# Redesigning a minibinder for a bacterial globin domain

Our target was a globin domain-containing protein from Gammaproteobacteria.

Target sequence: METLMNTQLIGQSWDQMAGKHEEMVSRFYDRFFNQYPDYKPLFSDTMARHKKKMVETLALLARVTEDTEIAHPHLVKMGSKHSEYKLEKEDLEKFKDVFLQVIEEYCVEWTDEYQEAWNEAFDKHIIPYMVHGMKMNHAH

Starting minibinder: NNYSENELKLKLIYKVIKIMKKRDYSEKRKILMLKEIIQILKNNGLMDKFEDMYKDLTEVLDPEIIEKVKKEILQ

Predicted starting complex, target first:
Amino acid sequence: METLMNTQLIGQSWDQMAGKHEEMVSRFYDRFFNQYPDYKPLFSDTMARHKKKMVETLALLARVTEDTEIAHPHLVKMGSKHSEYKLEKEDLEKFKDVFLQVIEEYCVEWTDEYQEAWNEAFDKHIIPYMVHGMKMNHAH
Amino acid sequence: NNYSENELKLKLIYKVIKIMKKRDYSEKRKILMLKEIIQILKNNGLMDKFEDMYKDLTEVLDPEIIEKVKKEILQ
Repeated sequence: METLMNTQLIGQSWDQMAGKHEEMVSRFYDRFFNQYPDYKPLFSDTMARHKKKMVETLALLARVTEDTEIAHPHLVKMGSKHSEYKLEKEDLEKFKDVFLQVIEEYCVEWTDEYQEAWNEAFDKHIIPYMVHGMKMNHAH
Repeated sequence: NNYSENELKLKLIYKVIKIMKKRDYSEKRKILMLKEIIQILKNNGLMDKFEDMYKDLTEVLDPEIIEKVKKEILQ
């Protein structure tokens, strides 16, 4: 029961933001760089491309939550592409914290269950598989 | 190197379509999901792959709706 509800909650929260996904991601990056300005130089000059890719990734991840194993190779590839910035797990945790702040502001209904579902998605799937990709690219 | 980034996106899109076939989503939600799929294909230069997905999409949405959404996004 809880697992099935959690996977549907991510898709439901994504639906609450329909029409505003690009705005939400833009607000995320604005807030992230305001709170952690040292990260801003690490991102490429093409922030519009980064924002668009983030919207695409989140849309796909939000739809496949009941079978997240299909998304793991994509997450590993994202991690390996970010290894050039020498990011670590703690950097991804900062991303998670700011993301959850912003998505709460964009959802009409935000409950402890939505928060828990996103925490689980980050802690059990997104962060571990991106970290794995970062470590694989650092391999000799 | 296994799969390109676009190949991984296409695998995820095909999975989303399979999920649409299995679950009893509202028509409104299926239209939102279709808009997302078409937008992703457009943004990545993959609209040639839409025809491969068309038969599967007609199993979850009327063809008239699919063509209307396609026209709206590609305009």

Every structure and binding outcome here was predicted by computer, and none was measured.

## Step 1: K9Y and L12M

We began with two swaps in the binder's first helix, K9Y and L12M. K9 had formed a salt bridge with the target's E56, while L12 lay against its L60, V64, I70, A71 and H74.

Predicted affinity was higher, and both swaps were carried forward. The tyrosine hydrogen-bonded to target E56 and T57 and rested against K53, E56, L60 and H74; the methionine kept leucine's partners except V64. A ring that covered surface while offering a hydroxyl plausibly suited this partly polar patch, though the credit belonged to the pair.

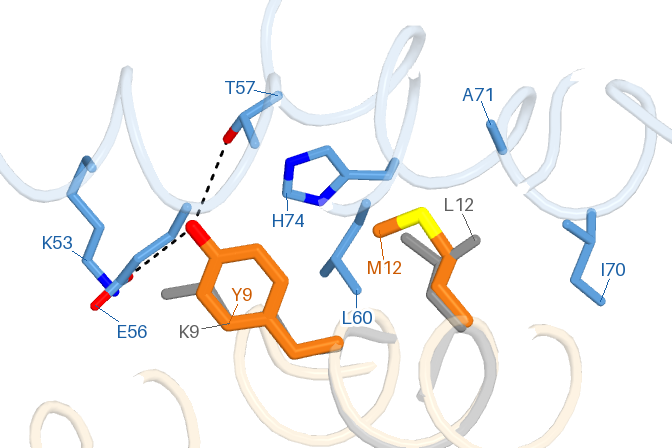
K9Y and L12M beside target K53, E56, L60, I70 and H74, with old side chains gray, new ones orange and target residues blue. Each close-up shows one of several predicted models, with close polar atoms joined by dashes; a bond that most other predictions lack is treated as absent in the text.

## Step 2: E5F and L8Q

Next came E5F and L8Q, earlier in that helix. E5 had made salt bridges to target K53 and K81, and L8 had touched P73, H74 and K77.

This was a poorer predicted binder than the best design so far. The phenylalanine met target H74, K77 and M78, and the glutamine lost K77. The ring's new contacts may not have repaid the lost charge pairing.

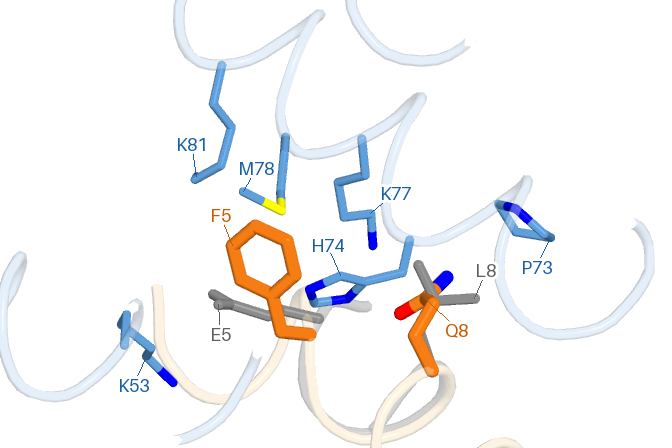
E5F and L8Q near target K53, P73, H74, K77, M78 and K81.

## Step 3: Y9F and I19M

Back on the step 1 design, the first helix received Y9F and I19M. Y9 had hydrogen-bonded to target E56 and T57, and I19 had leaned on E66.

Predicted affinity was much lower. F9 still touched target K53, L60 and H74 but made no hydrogen bonds, while M19 only grazed R63. The missing hydroxyl was a natural suspect, although I19M could have contributed.

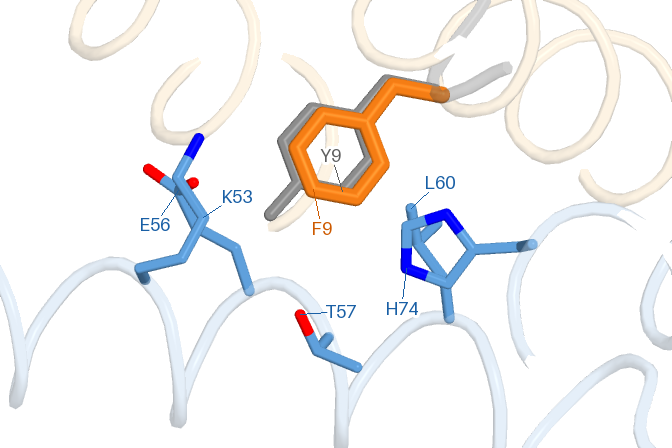
Y9F with target K53, E56, T57, L60 and H74.

## Step 4: M12V and L32D

M12V and L32D changed the first and second helices together. M12 had nestled among target L60, I70, A71 and H74, and L32 had covered A18.

The pair was expected to reduce affinity sharply. The binder could not be placed reliably on the target, so there were no new contacts to interpret. Shortening one nonpolar side chain and charging another may have removed too much packing.

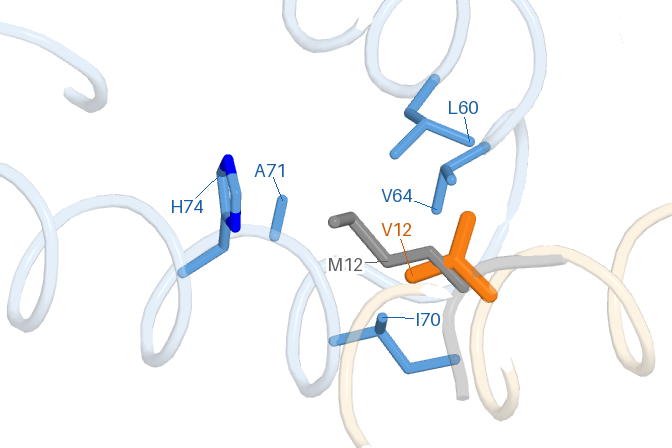
M12V with target L60, V64, I70, A71 and H74.

## Step 5: E7Q and L8M

What about E7Q and L8M, in the first helix? E7 had no consistent partner, whereas L8 sat against target P73, H74 and K77.

Predicted affinity came out lower. Q7 remained uninvolved and M8 kept leucine's neighbours, so the local contacts offered little explanation. Elsewhere, binder S4 replaced Y3 in bonding to target K77, and binder Y9 lost its bond to T57.

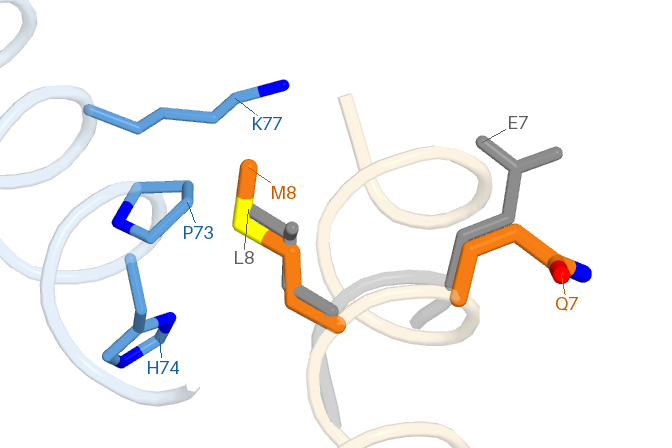
E7Q and L8M near target P73, H74 and K77.

## Step 6: R23G and R29Y

Here R23G, in a binder loop, accompanied R29Y in the second helix. R23 had touched target Q8 and paired with E66, while R29 had paired with D15.

The result was a far poorer predicted binder. G23 made no lasting contact. Y29 hydrogen-bonded to target D15 and R63, but neutral bonds probably could not replace the salt bridges both arginines had supplied.

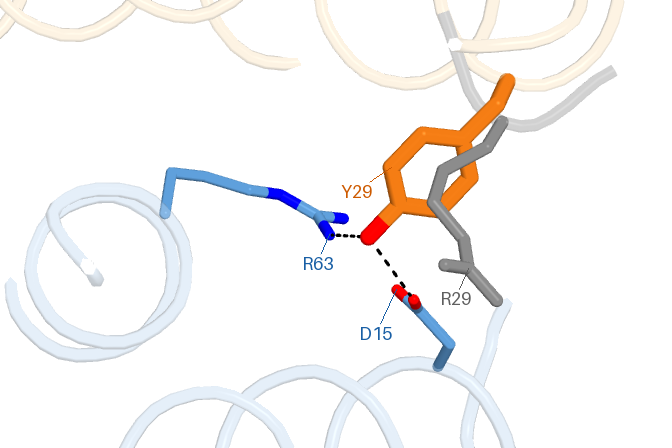
R29Y beside target D15 and R63.

## Step 7: I40Y

I40Y came alone, at a second-helix position that had rested on target E56 and L60.

This swap was expected to reduce affinity greatly. Y40 touched target E56 but not L60, and the binder's Y9 lost its hold on E56. The larger ring seemed to fit badly and to disturb a neighbour sharing the same patch.

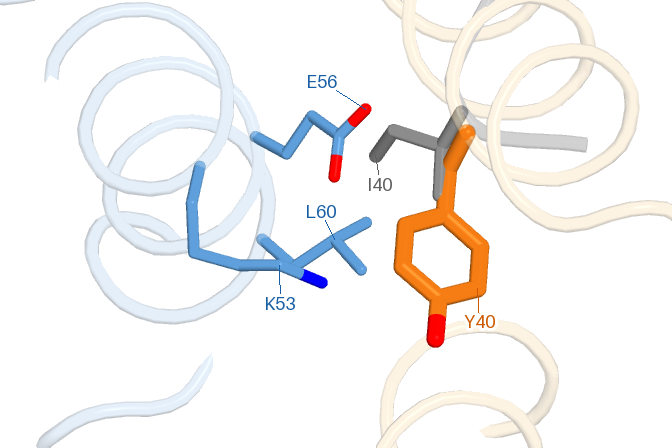
I40Y with target K53, E56 and L60.

## Step 8: Y9N and M12I

Y9N and M12I revisited the first helix. Y9 had spanned the target from K53 and E56 to H74, and M12 had contacted L60, I70, A71 and H74.

Predicted affinity was far lower. N9 touched target L60 and hydrogen-bonded to H74 but no longer reached K53, E56 or T57; I12 traded A71 for V64. Asparagine was probably too short, though isoleucine's branching may also have mattered.

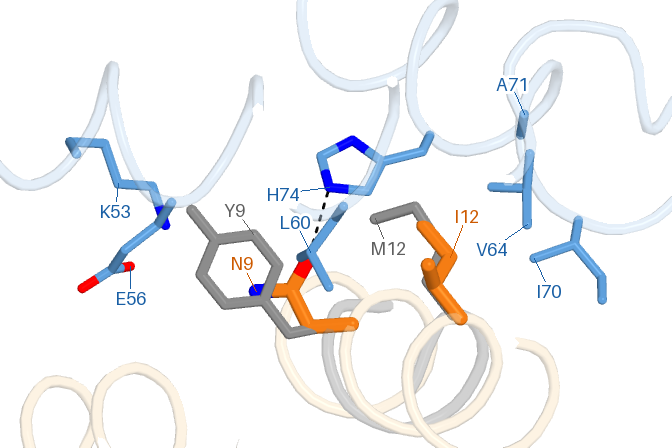
Y9N and M12I among target K53, E56, L60, V64, I70, A71 and H74.

## Step 9: R29N

With R29N, the only change was to the second-helix arginine that had paired with target D15.

That made a much poorer predicted binder. N29 scarcely reached D15, and the binder's E36 now lay near that same negative charge. The arginine's length and positive charge both appeared useful here.

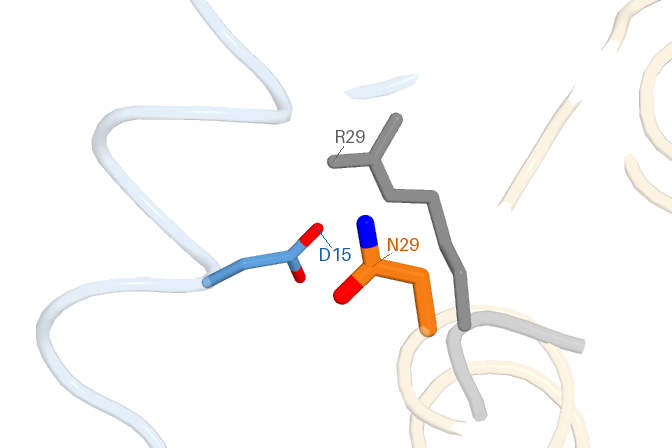
R29N beside target D15.

## Step 10: D24P

D24P altered the loop between the binder's first two helices, where D24 had made no regular contact with the target.

The swap was expected to enhance affinity, and it joined K9Y and L12M in the best design so far. P24 had no regular partner either. Binder E36 gained contact with target A59, and binder Y9 lost its bond to T57, which hardly explained the gain. Proline restricts the backbone, so it may have steadied the loop.

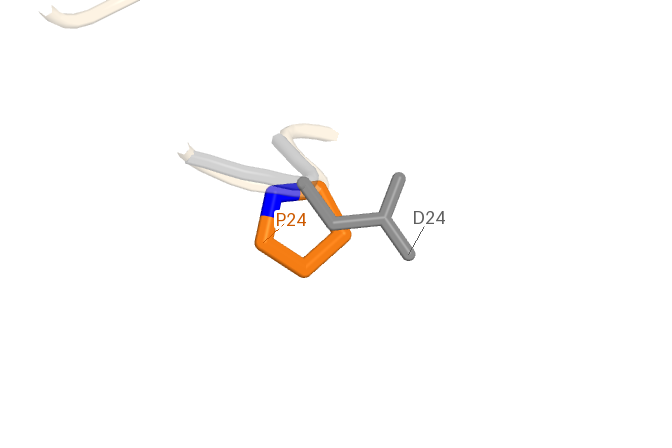
D24P, with no target residue close enough to be drawn.

## Step 11: L8M and V16I

On this new background came L8M and V16I, both in the first helix. L8 had touched target P73, H74 and K77, and V16 had touched R63.

Predicted affinity was much lower. M8 kept the same partners, and I16 added target L60 and V64, while binder R23 and E36 lost packing against E66 and A59. The extra bulk perhaps shifted the fit, but neither swap was isolated.

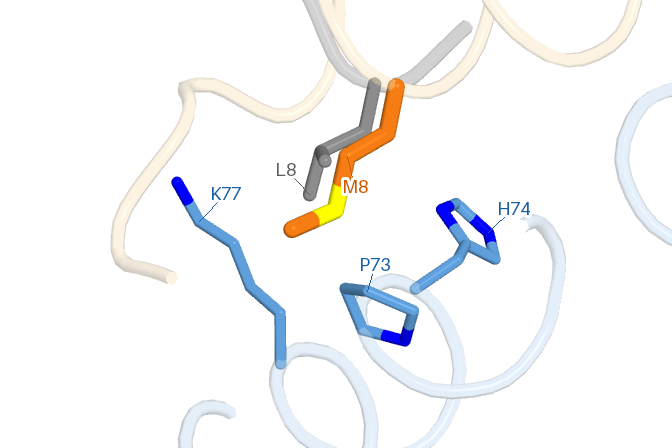
L8M with target P73, H74 and K77.

## Step 12: R29Y

R29Y now returned by itself. The binder's arginine had formed a salt bridge with target D15, despite lying near the positive R63.

It was a far poorer predicted binder than the best design so far. Y29 merely rested against D15. Together with R29N, this suggested that the salt bridge outweighed any repulsion from R63.

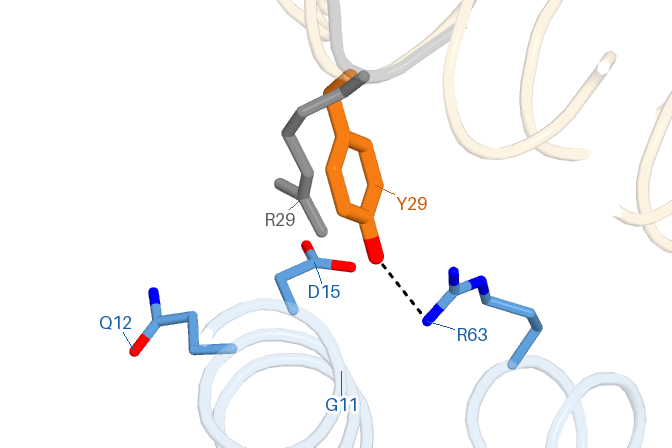
R29Y near target G11, Q12, D15 and R63.

## Step 13: K11M and M12N

K11M and M12N changed adjacent residues of the first helix. K11 had only brushed target I70, while M12 had filled the space by L60, I70, A71 and H74.

Together they were expected to reduce affinity substantially. M11 found no stable partner. N12 touched target L60 and I70 and hydrogen-bonded to H74, but lost A71. Burying an amide in this largely nonpolar patch was plausibly costly, as losing the lysine may also have been.

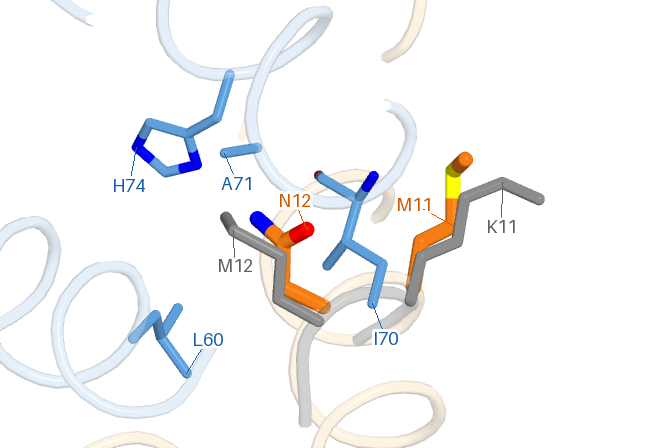
K11M and M12N beside target L60, I70, A71 and H74.

## Step 14: N43M

N43M took us to the second helix, where N43 had touched target K52 and hydrogen-bonded to E56.

Predicted affinity ended up far lower. M43 preserved the K52 contact without the hydrogen bond, and binder Y9 lost its packing against E56. That target glutamate seemed to need a polar partner here.

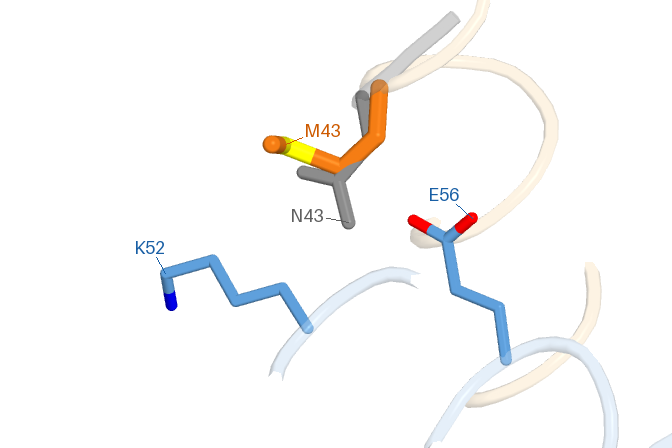
N43M with target K52 and E56.

## Step 15: L8F and N44L

Then came L8F in the first helix and N44L in the second. L8 had lain along target P73, H74 and K77, and N44 had hydrogen-bonded to K53 and E56.

This gave a much poorer predicted binder. F8 contacted target I70 and H74, L44 hardly met E56, and binder Y9 lost its E56 bond too. Either the displaced packing or the broken polar network could have been responsible.

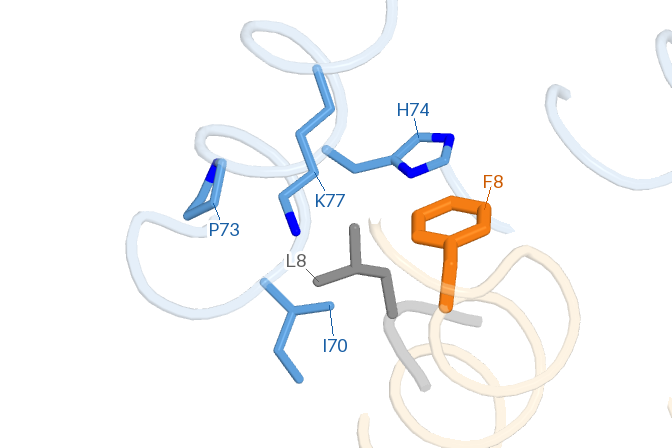
L8F near target I70, P73, H74 and K77.

## Step 16: N43Y

N43Y put an aromatic side chain in place of the binder asparagine that had contacted target K52 and bonded to E56.

Predicted affinity was again much lower. Y43 lay against both residues without a hydrogen bond, and binder Y9 let go of E56. As with methionine, a larger side chain apparently could not stand in for the compact amide.

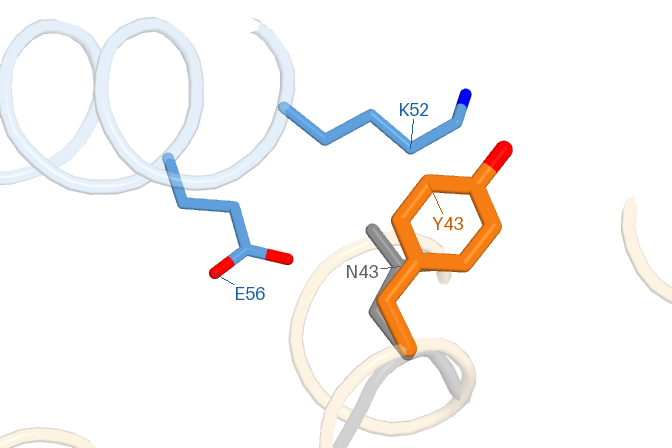
N43Y beside target K52 and E56.

## Step 17: K11E

K11E reversed a charge in the first helix, at a residue that had only skimmed target I70.

The reversal was expected to reduce affinity markedly. E11 did gain a salt bridge to target K77, but binder Y3 lost its backbone bond to K77, E5 its bridge to K81, and L8 its contact with P73. The new attraction may have pulled the helix away from a better arrangement.

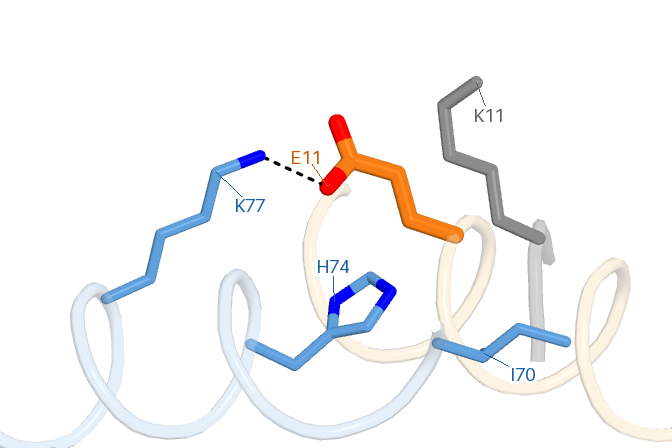
K11E with target I70, H74 and K77.

## Step 18: N1H and Y9H

N1H, at the binder's tip, was paired with Y9H. N1 had no persistent partner; Y9 had bonded to target E56 and touched L60 and H74.

The design was a far poorer predicted binder. H1 stayed free, and H9 retained only target L60. The smaller ring's lost reach was the likelier cause, although the swaps were not separated.

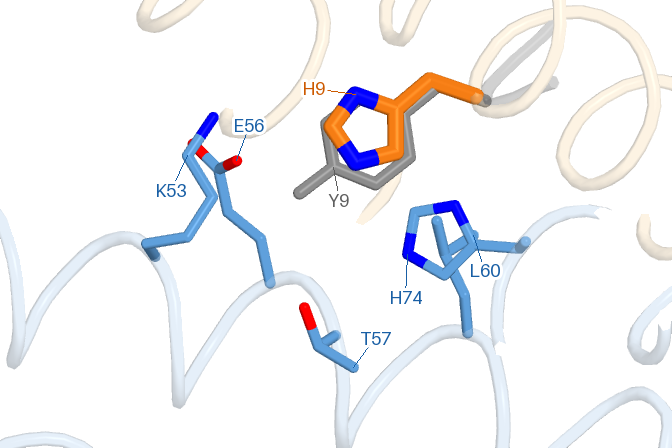
Y9H among target K53, E56, T57, L60 and H74.

## Step 19: I13F and L32S

I13F enlarged a first-helix residue that had just grazed target L60, while L32S shrank the second-helix residue covering A18.

Predicted affinity was far lower, and no trustworthy binding arrangement emerged to explain why. Both designs with a polar residue at binder position 32 had ended this way, hinting that leucine mattered, but each carried another swap.

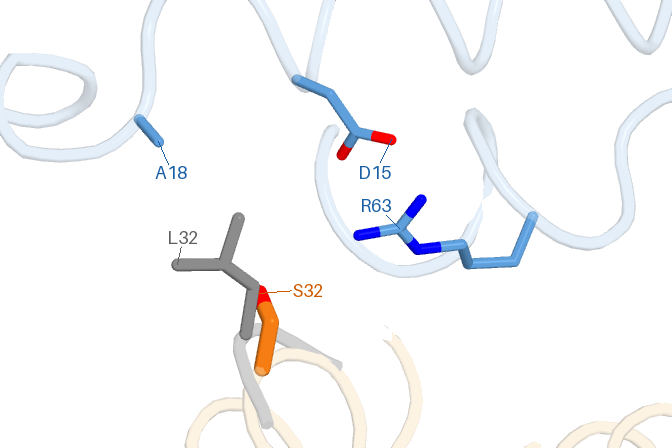
L32S near target D15, A18 and R63.

## What this target asked of a binder

The best design overall came from step 10. It carried K9Y, L12M and D24P and was a far better predicted binder than the start, with a confidently modelled interface.

Final sequence: NNYSENELYLKMIYKVIKIMKKRPYSEKRKILMLKEIIQILKNNGLMDKFEDMYKDLTEVLDPEIIEKVKKEILQ

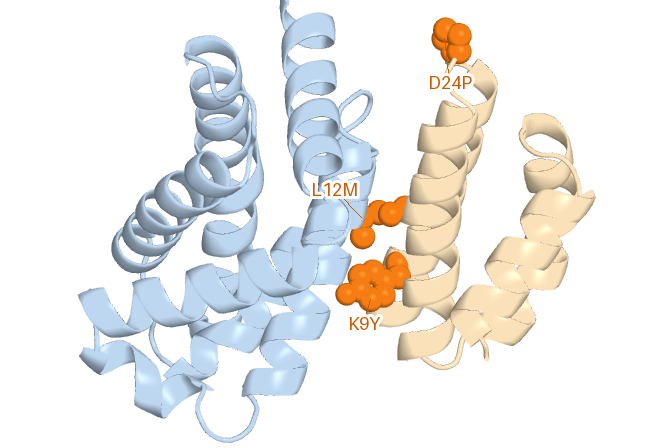
The whole final complex, with the target pale blue, the binder pale orange and the side chains changed by K9Y, L12M and D24P as orange spheres.

So what did the predictions favor? Along the binder's first helix, they favored leucine at 8 and methionine at 12, covering the target surface around L60, I70, P73 and H74. At 9 they favored tyrosine, whose ring joined that packing while its hydroxyl reached target E56. These preferences all came from paired swaps. Around E56, the best design also kept the binder's compact I40 and the hydrogen-bonding amides of N43 and N44.

Complementary charges surrounded that centre. The clearest case was binder R29 with target D15, accompanied by binder E5 with K53 and K81, and binder R23 with E66. The binder's K15 and E36 paired with target D67 and R63, though neither was varied. Away from the interface, proline was favored at loop position 24.

The predictions argued against a bulky ring at binder position 40, large replacements for N43, neutral residues at 29 and a negative charge at 11, and more tentatively against polar residues at 12 and 32. A new contact was generally a poor trade when it cost the established ones with target E56, D15 or K77.